Sequence edits to a minibinder against a Bacteroidota FeS cluster biogenesis domain-containing protein

The target is an FeS cluster biogenesis domain-containing protein from Bacteroidota, or possibly one domain of it.

Target sequence: MKITPEASAELEKILRESEKEGAGIRIFSTRGCCGPSIQMDIAPQPGSEDTIITIGNIDFFIEKSLVSTLSSVTLDYGTNGFKLNGLVSPGKCCN

Starting binder sequence: GPLYPYDATVSLFEERTNREVFFEARLYPGEELTDAEIRRVARRFFRLADREARPPGPYTTAFALRDLRTGDQYFFIRRRAQ

This is the structural model for those sequences.
């Protein structure tokens, strides 16, 4: 996974404001019938199925099942908040 | 009928207690959401999550929206002090 300067700066701001030592950005899957829907939020520690990947000054806690999905993805920040670019479009789902 | 599906998720995380709340919905607007509409949906879901907060204490809310036709995924993260 790659991260743009804009996204990195915003995540650093958010983590600094949280005041939790050891906090990072957790990336995990949510329910979705068209393949994984991905959620991102602040977490105080990695989950038991997470791997830790550090990019710049940011610790990411990434569910192991998502590591390959995110390998070619870029995290960006802009008008609509954060966006993951390079995710594979959902195919047919729920069948 | 519904023509443009999105998956929406909002989470709340209370920093002092580690309490977590999740809310999920599938949305079916009549067409692709504009940038302004995406921000309005995020604000609505943030309000829903804020009602679950148990003050005093800082908490974070995070909103994810996935366009199920394109696969594009948007995130909004917001921290609230006490």
């Amino acid at each position: 996974m790659k991260i743009t300067p804009e996204a990195s700066a915003e995540l650093e701001k958010i983590l600094r404001e949280s005041e939790k030592e050891g906090a990072g950005i957790r990336i995990f899957s949510t329910r979705g019938c068209c393949g994984p829907s991905i959620q991102m939020d602040i977490a105080p520690q990695p989950g038991s199925e997470d791997t830790i990947i550090t990019i710049g000054n940011i610790d990411f806690f990434i569910e192991k099942s998502l590591v390959s999905t995110l390998s070619s993805v870029t995290l960006d920040y802009g008008t609509n908040g954060f966006k993951l670019n390079g995710l594979v479009s959902p195919g047919k789902c729920c069948n | 009928g519904p023509l443009y599906p999105y998956d929406a998720t909002v989470s709340l995380f209370e920093e002092r207690t580690n309490r977590e709340v999740f809310f999920e919905a599938r949305l079916y607007p009549g067409e692709e959401l504009t940038d302004a509409e995406i921000r309005r949906v995020a604000r609505r879901f943030f309000r829903l999550a804020d009602r679950e907060a148990r003050p005093p204490g800082p908490y974070t809310t995070a909103f994810a929206l996935r366009d199920l036709r394109t696969g594009d995924q948007y995130f909004f993260i917001r921290r609230r002090a006490q």

All structures and outcomes described here are computed predictions, and binding has not been measured.

(1) The first variant applies A64L to the starting design, which serves as the initial template. Binder Ala64, in strand 3, makes only glancing contact with target Ile38 and Gln39. The variant ranks lower and is set aside. It cannot be placed reliably on the target, which suggests that a branched leucine is too large for the space beside this target strand.

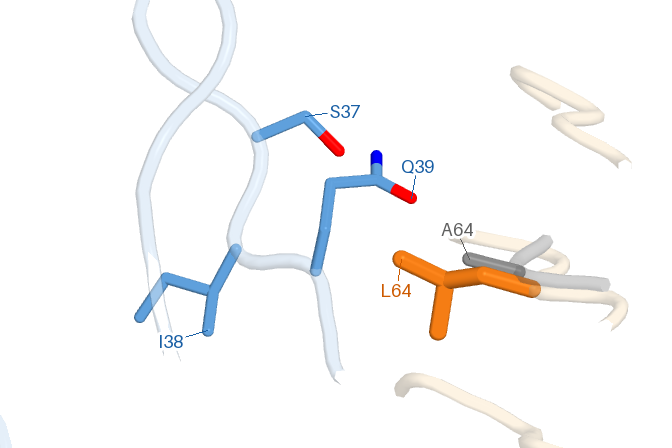
The A64L edit, with the old side chain in gray, the new one in orange, and target Ser37, Ile38 and Gln39 in blue. Only one of the repeated predictions is pictured each time, with dashes for its possible hydrogen bonds; the text counts only contacts that most of the models share.

(2) E15D shortens an acidic loop residue of the binder. Glu15 lies against target Ser18 and Lys20 and forms a backbone hydrogen bond with the latter. Predicted affinity falls, and the template keeps Glu15. No dependable binding arrangement emerges with aspartate. Since the charge is conserved, the cause may be its shorter reach or a change in loop shape.

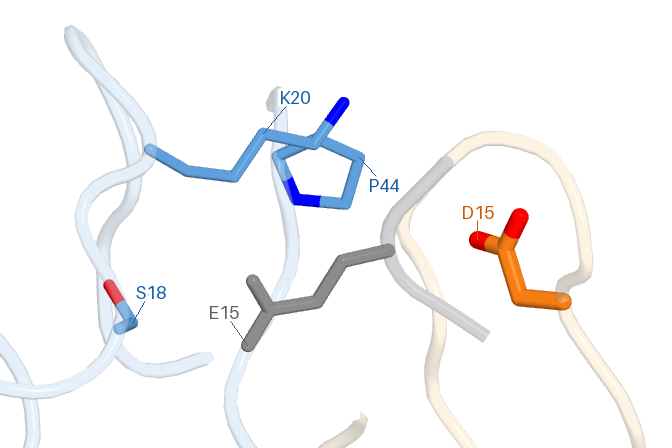
E15D superposed on the template complex, with target Ser18, Lys20 and Pro44.

(3) In binder strand 1, D7H replaces an aspartate that just grazes target Ser37. The modelled interaction gets weaker, so Asp7 stays. The position of the variant on the target is uncertain, and either the lost negative charge or the bulk of the ring could be responsible.

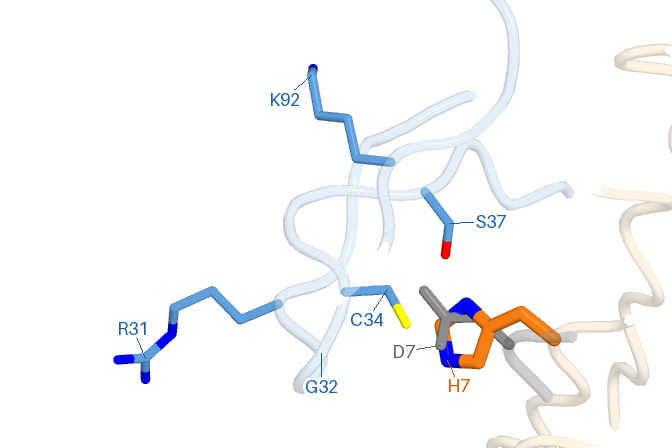
D7H with target Arg31, Gly32, Cys34, Ser37 and Lys92.

(4) F63W enlarges an aromatic residue of binder strand 3 that has marginal contact with target Gln39. Computed binding goes down and the edit is dropped. No well-defined complex is predicted. The larger indole may disturb the binder's own packing, although there are no contacts to confirm this.

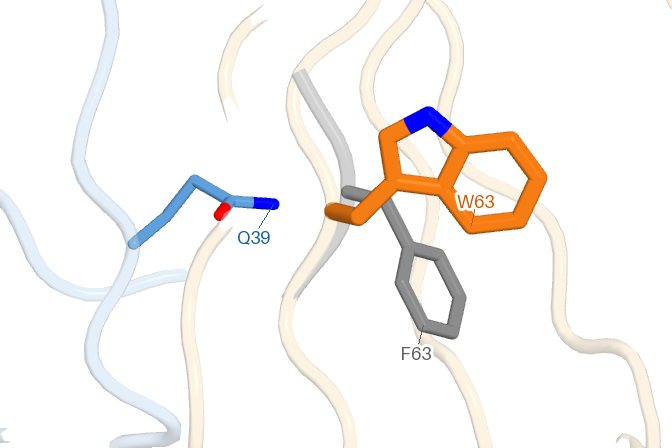
F63W beside target Gln39.

(5) R66Y also lies in strand 3, where binder Arg66 hydrogen-bonds to the backbone of target Pro36 and rests against target Ser37 and Pro90. This variant ranks lower, leaving the template as it is. Its docking is unresolved, plausibly because a rigid tyrosine cannot replace a flexible side chain that offers several donors to backbone carbonyls.

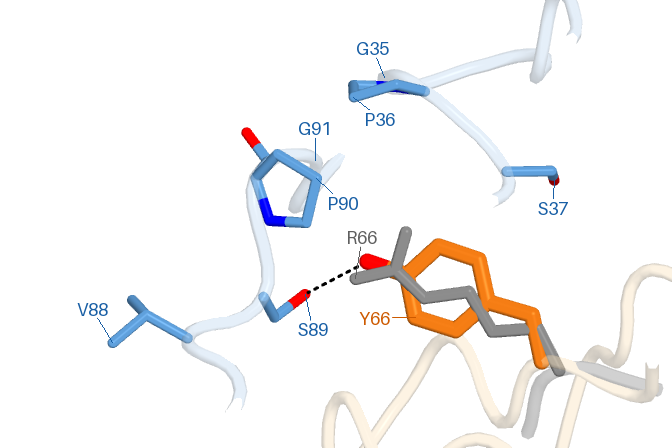
R66Y with target Gly35 to Ser37 and Val88 to Gly91.

(6) Q73S trims a residue in binder strand 4. Gln73 lies against target Ile38, hydrogen-bonds to its backbone, and pairs main chain to main chain with target Leu84. Predicted affinity is essentially unchanged, and the edit is not adopted. Ser73 keeps only the Leu84 pairing, while binder Arg66 gains a hydrogen bond to the backbone of target Val88 and binder Arg69 a backbone hydrogen bond to target Ser89. These gains may offset the loss at Ile38.

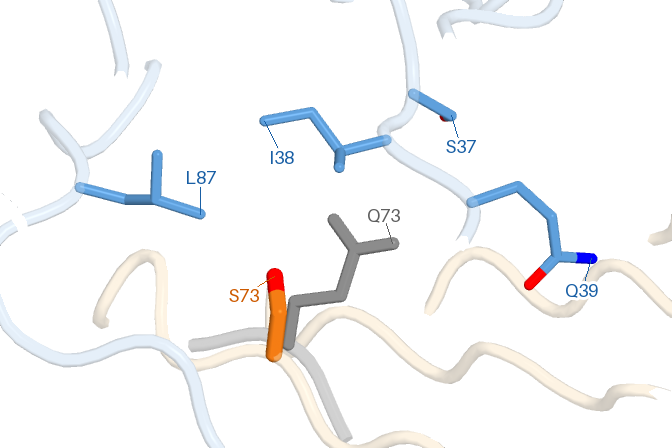
Q73S with target Ser37, Ile38, Gln39 and Leu87.

(7) E15P puts proline in the binder loop where glutamate contacts target Ser18 and Lys20. The modelled interaction gets weaker, and the variant is discarded. It has no trustworthy placement. Proline restricts the backbone and lacks an amide hydrogen, so it may distort the loop as well as remove the glutamate's contacts.

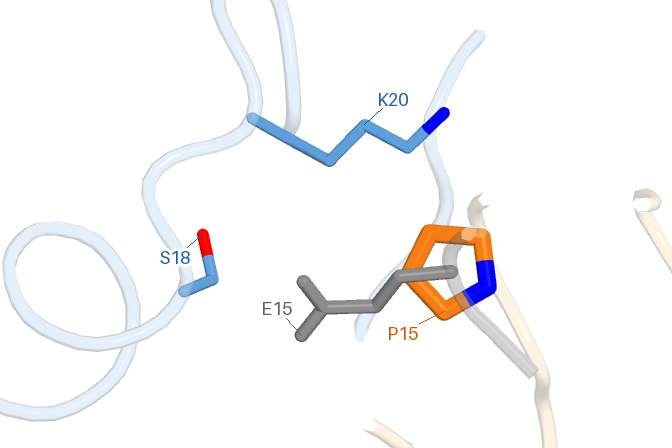
E15P superposed on the template complex, with target Ser18 and Lys20.

(8) E15K reverses the charge of the same binder residue, next to target Ser18 and Lys20. Computed binding goes down, so Glu15 remains. The complex is again poorly defined. Repulsion from target Lys20 could contribute, but the aspartate and proline results suggest that this template depends on glutamate's length and backbone preferences, beyond charge alone.

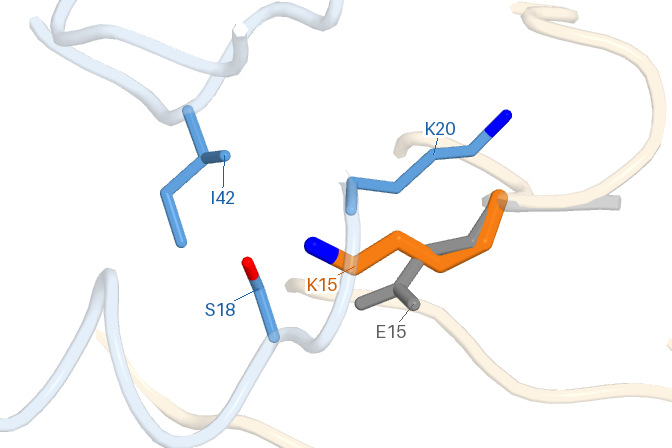
E15K superposed on the template complex, with target Ser18, Lys20 and Ile42.

(9) Q73H introduces an imidazole ring in strand 4, where binder Gln73 engages target Ile38 and the backbone of target Leu84. Predicted affinity rises sharply, and this variant becomes the template. His73 keeps the Leu84 pairing and the packing against Ile38, hydrogen-bonds to target Ser37 in place of the Ile38 backbone, and reaches target Leu87. Binder Asp7 now meets target Gly32 and Cys33, bonding to the backbone of the latter. Binder Ser11, Phe13 and Ile77 lose contacts with target Asp41, Pro44 and Ile14, respectively. The ring probably suits this site because it can hydrogen-bond while covering nonpolar surface better than glutamine or serine.

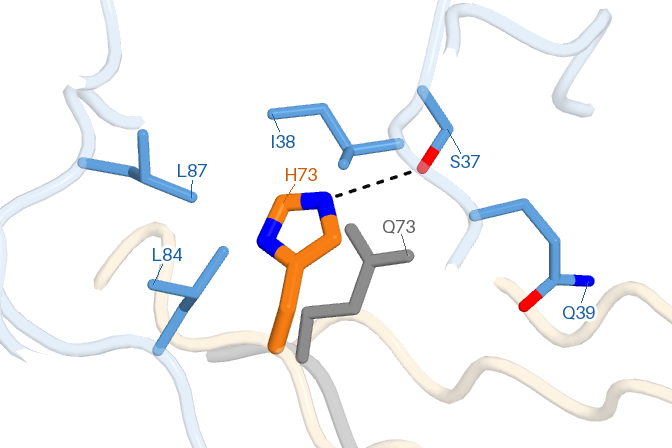
Q73H with target Ser37, Ile38, Gln39, Leu84 and Leu87.

(10) F13A removes the ring of binder Phe13, in strand 1, which in the current template sits against target Phe28. The variant ranks far lower and is not kept. Ala13 has no persistent contact with the target. Binder Asp7 loses a hydrogen bond to the backbone of target Cys34, and binder Phe23 and Leu27 part from target Arg31 and Cys33. Contacts gained by binder Ala64, His73 and Ile77 with target Gln39, Ile38 and Ile14, respectively, do not compensate. A methyl group is probably too short to bridge the gap here.

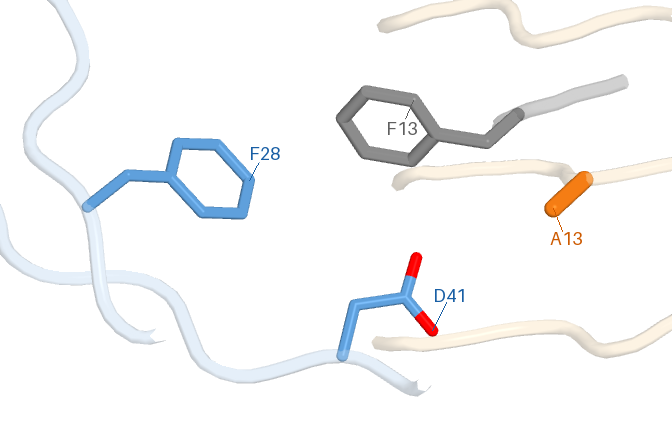
F13A with target Phe28 and Asp41.

(11) R69K exchanges one basic residue for another in a binder loop, where Arg69 lightly brushes target Ser89. Computed binding holds about level, and the template retains arginine. Lys69 only skims target Ser89 and Gly91, consistent with a peripheral position. Elsewhere, binder Ser11 bonds to target Asp41 and binder Ala64 meets target Gln39, but binder Glu15 nears the like-charged target Glu19 and binder Asp7 leaves target Gly32 and Cys33. These shifts may roughly cancel.

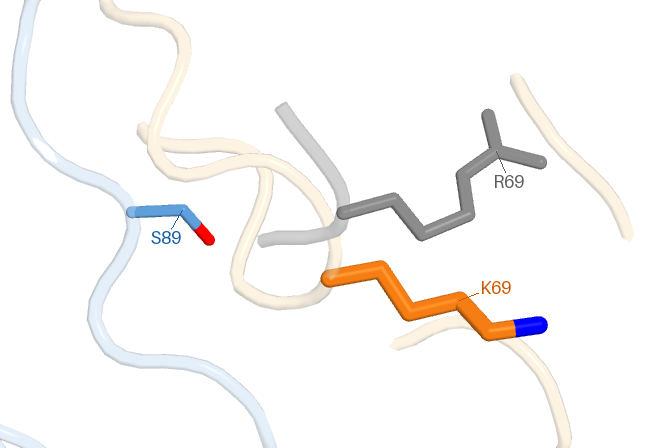
R69K beside target Ser89.

(12) F13R replaces the strand 1 ring that contacts target Phe28 with a long, positively charged side chain. The modelled interaction gets stronger, and the template becomes Q73H+F13R. Binder Arg13 hydrogen-bonds to the backbone of target Ile42. Binder Ala64 also settles against target Gln39, and binder Arg66 bonds to the backbone of target Cys34. Against this, binder Asp7 loses target Gly32 and Cys33, and binder Glu20 approaches the similarly charged target Asp41. Taken with the alanine result, this suggests that position 13 needs enough length to reach the target, with a donor at the tip serving better than a ring.

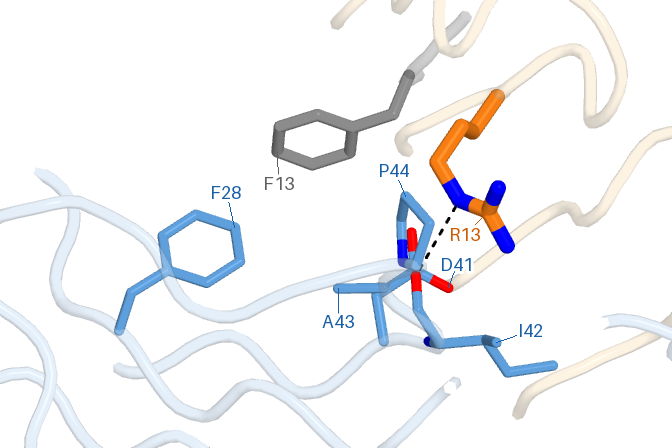
F13R with target Phe28 and Asp41 to Pro44.

(13) T70S removes a methyl group from a binder loop residue that forms a backbone hydrogen bond with target Ser89. The ranking is about the same, so Thr70 stays. Ser70 has only faint contact with target Ser89 and Pro90, which implies that the lost bond contributes little.

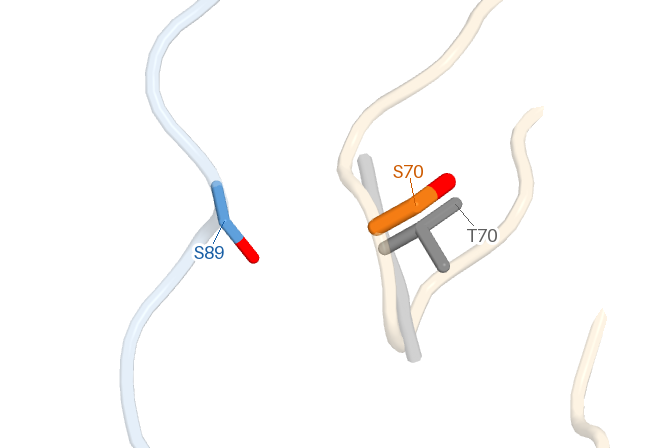
T70S beside target Ser89.

(14) E24R reverses a charge in binder strand 2. Glu24 forms a salt bridge with target Arg31 in the starting design but has no stable partner on the target in the current template. Predicted affinity rises, and Q73H+F13R+E24R is carried forward. Arg24 only grazes target Thr30 and Arg31, while binder Thr60 gains a hydrogen bond to target Asp41 and binder Ala62 a backbone hydrogen bond to target Gln39. The local contacts do not explain the gain, which may come indirectly from better seating of strand 3.

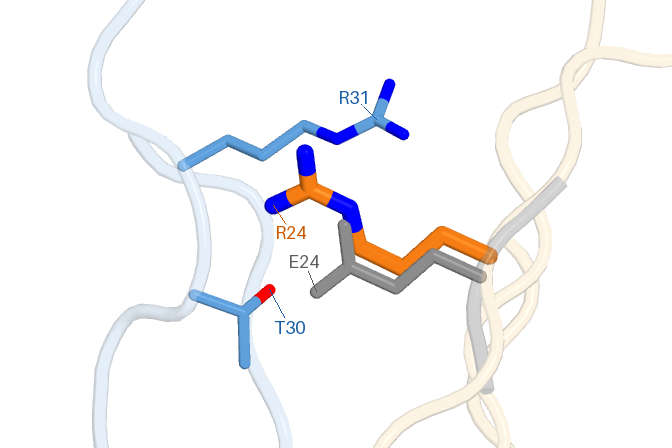
E24R with target Thr30 and Arg31.

(15) P5A alters a loop proline near the binder's N terminus that makes no lasting contact with the target. The modelled interaction is much as before, and the edit is not retained. Ala5 likewise has no regular partner, as expected for a position outside the interface.

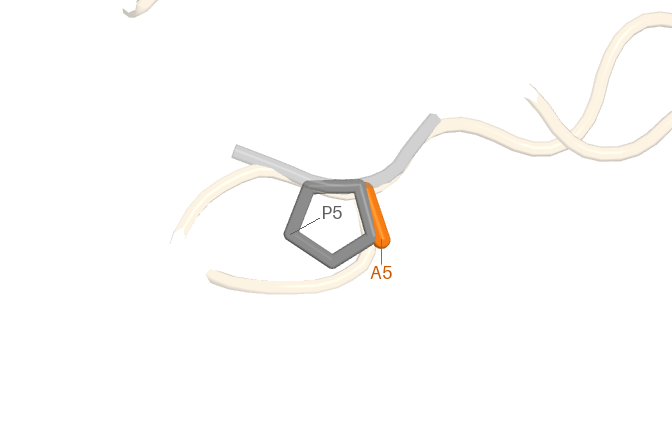
P5A, with no target residue near enough to be drawn.

(16) D7E lengthens the acidic residue in binder strand 1 that lies just within reach of target Ser37. Predicted affinity hardly moves, and the template keeps Asp7. Glu7 hydrogen-bonds to target Ser37, but binder His73 loses its packing against target Leu84, possibly an even trade. The contrast with histidine hints at a preference for an acid here, although that edit was made in a different template.

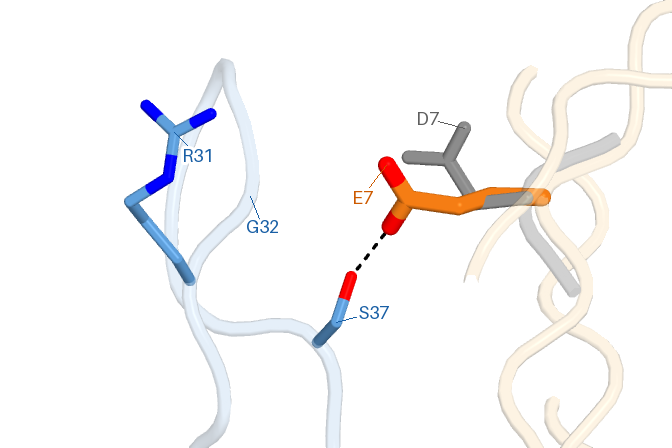
D7E with target Arg31, Gly32 and Ser37.

(17) G71I adds a branched side chain at the start of binder strand 4, where Gly71 makes slight contact with target Leu87. Computed binding goes down steeply, and the variant is rejected. No reliable complex is obtained. Glycine may permit a backbone turn that isoleucine cannot adopt, or the added bulk may obstruct the strand's approach to the target.

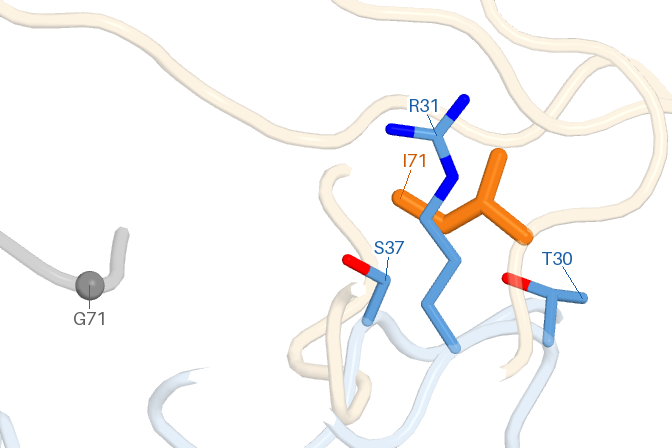
G71I superposed on the template complex, with target Thr30, Arg31 and Ser37.

The best design overall is variant 14, Q73H+F13R+E24R, which ranks far higher than the starting design and has a confidently predicted interface.

Final binder sequence: GPLYPYDATVSLREERTNREVFFRARLYPGEELTDAEIRRVARRFFRLADREARPPGPYTTAFALRDLRTGDHYFFIRRRAQ

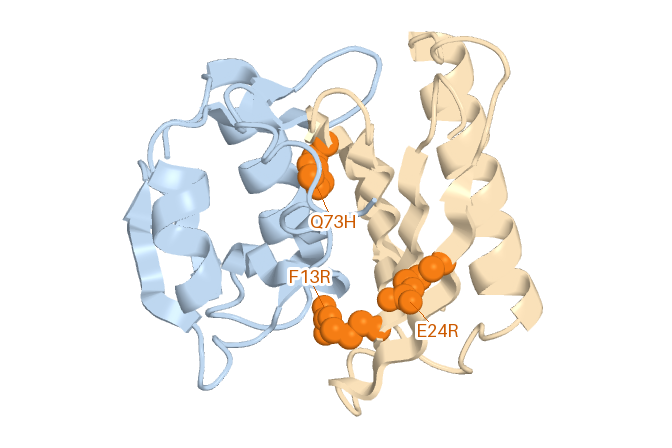
The whole final complex, with the target in pale blue, the binder in pale orange and the side chains of Q73H+F13R+E24R as orange spheres.

The predictions favor a binder whose strand 4 pairs with the target backbone, through binder His73 to target Leu84 and binder Phe75 to target Phe82. Position 73 does best with histidine, a polar ring that in the final model covers target Ile38, Leu84 and Leu87 and bonds to the Ile38 backbone. Hydrophobic binder residues Phe75 and Ile77 together cover a patch that includes target Ile14, Ile38, Met40, Ile42 and Phe82. Alongside, binder Asp72 forms a salt bridge with target Lys83, and binder Tyr74, Phe76 and the helix residue Asp35 gather around target Asn80. Apart from position 73, these roles rest on modelled contacts alone, as the residues were never edited.

Around this core, the predictions favor long hydrogen-bond donors that reach the target backbone: binder Arg13 at target Ile42, and binder Arg66 at target Cys33 to Gly35. Small residues in binder strand 3 (Thr60, Ala62 and Ala64) lie against target Gln39 and Asp41, and arginine is preferred to glutamate at binder position 24 for reasons that remain unclear. Modest edits at binder positions 5, 69 and 70, or a swap of acids at 7, make little difference. The binder edits to avoid, according to the predictions, are added bulk at 63, 64 or 71, truncation at 13, tyrosine at 66 and histidine at 7. Replacing binder Glu15 is also disfavored in the starting design, although it was not retested after coming to lie near target Glu19.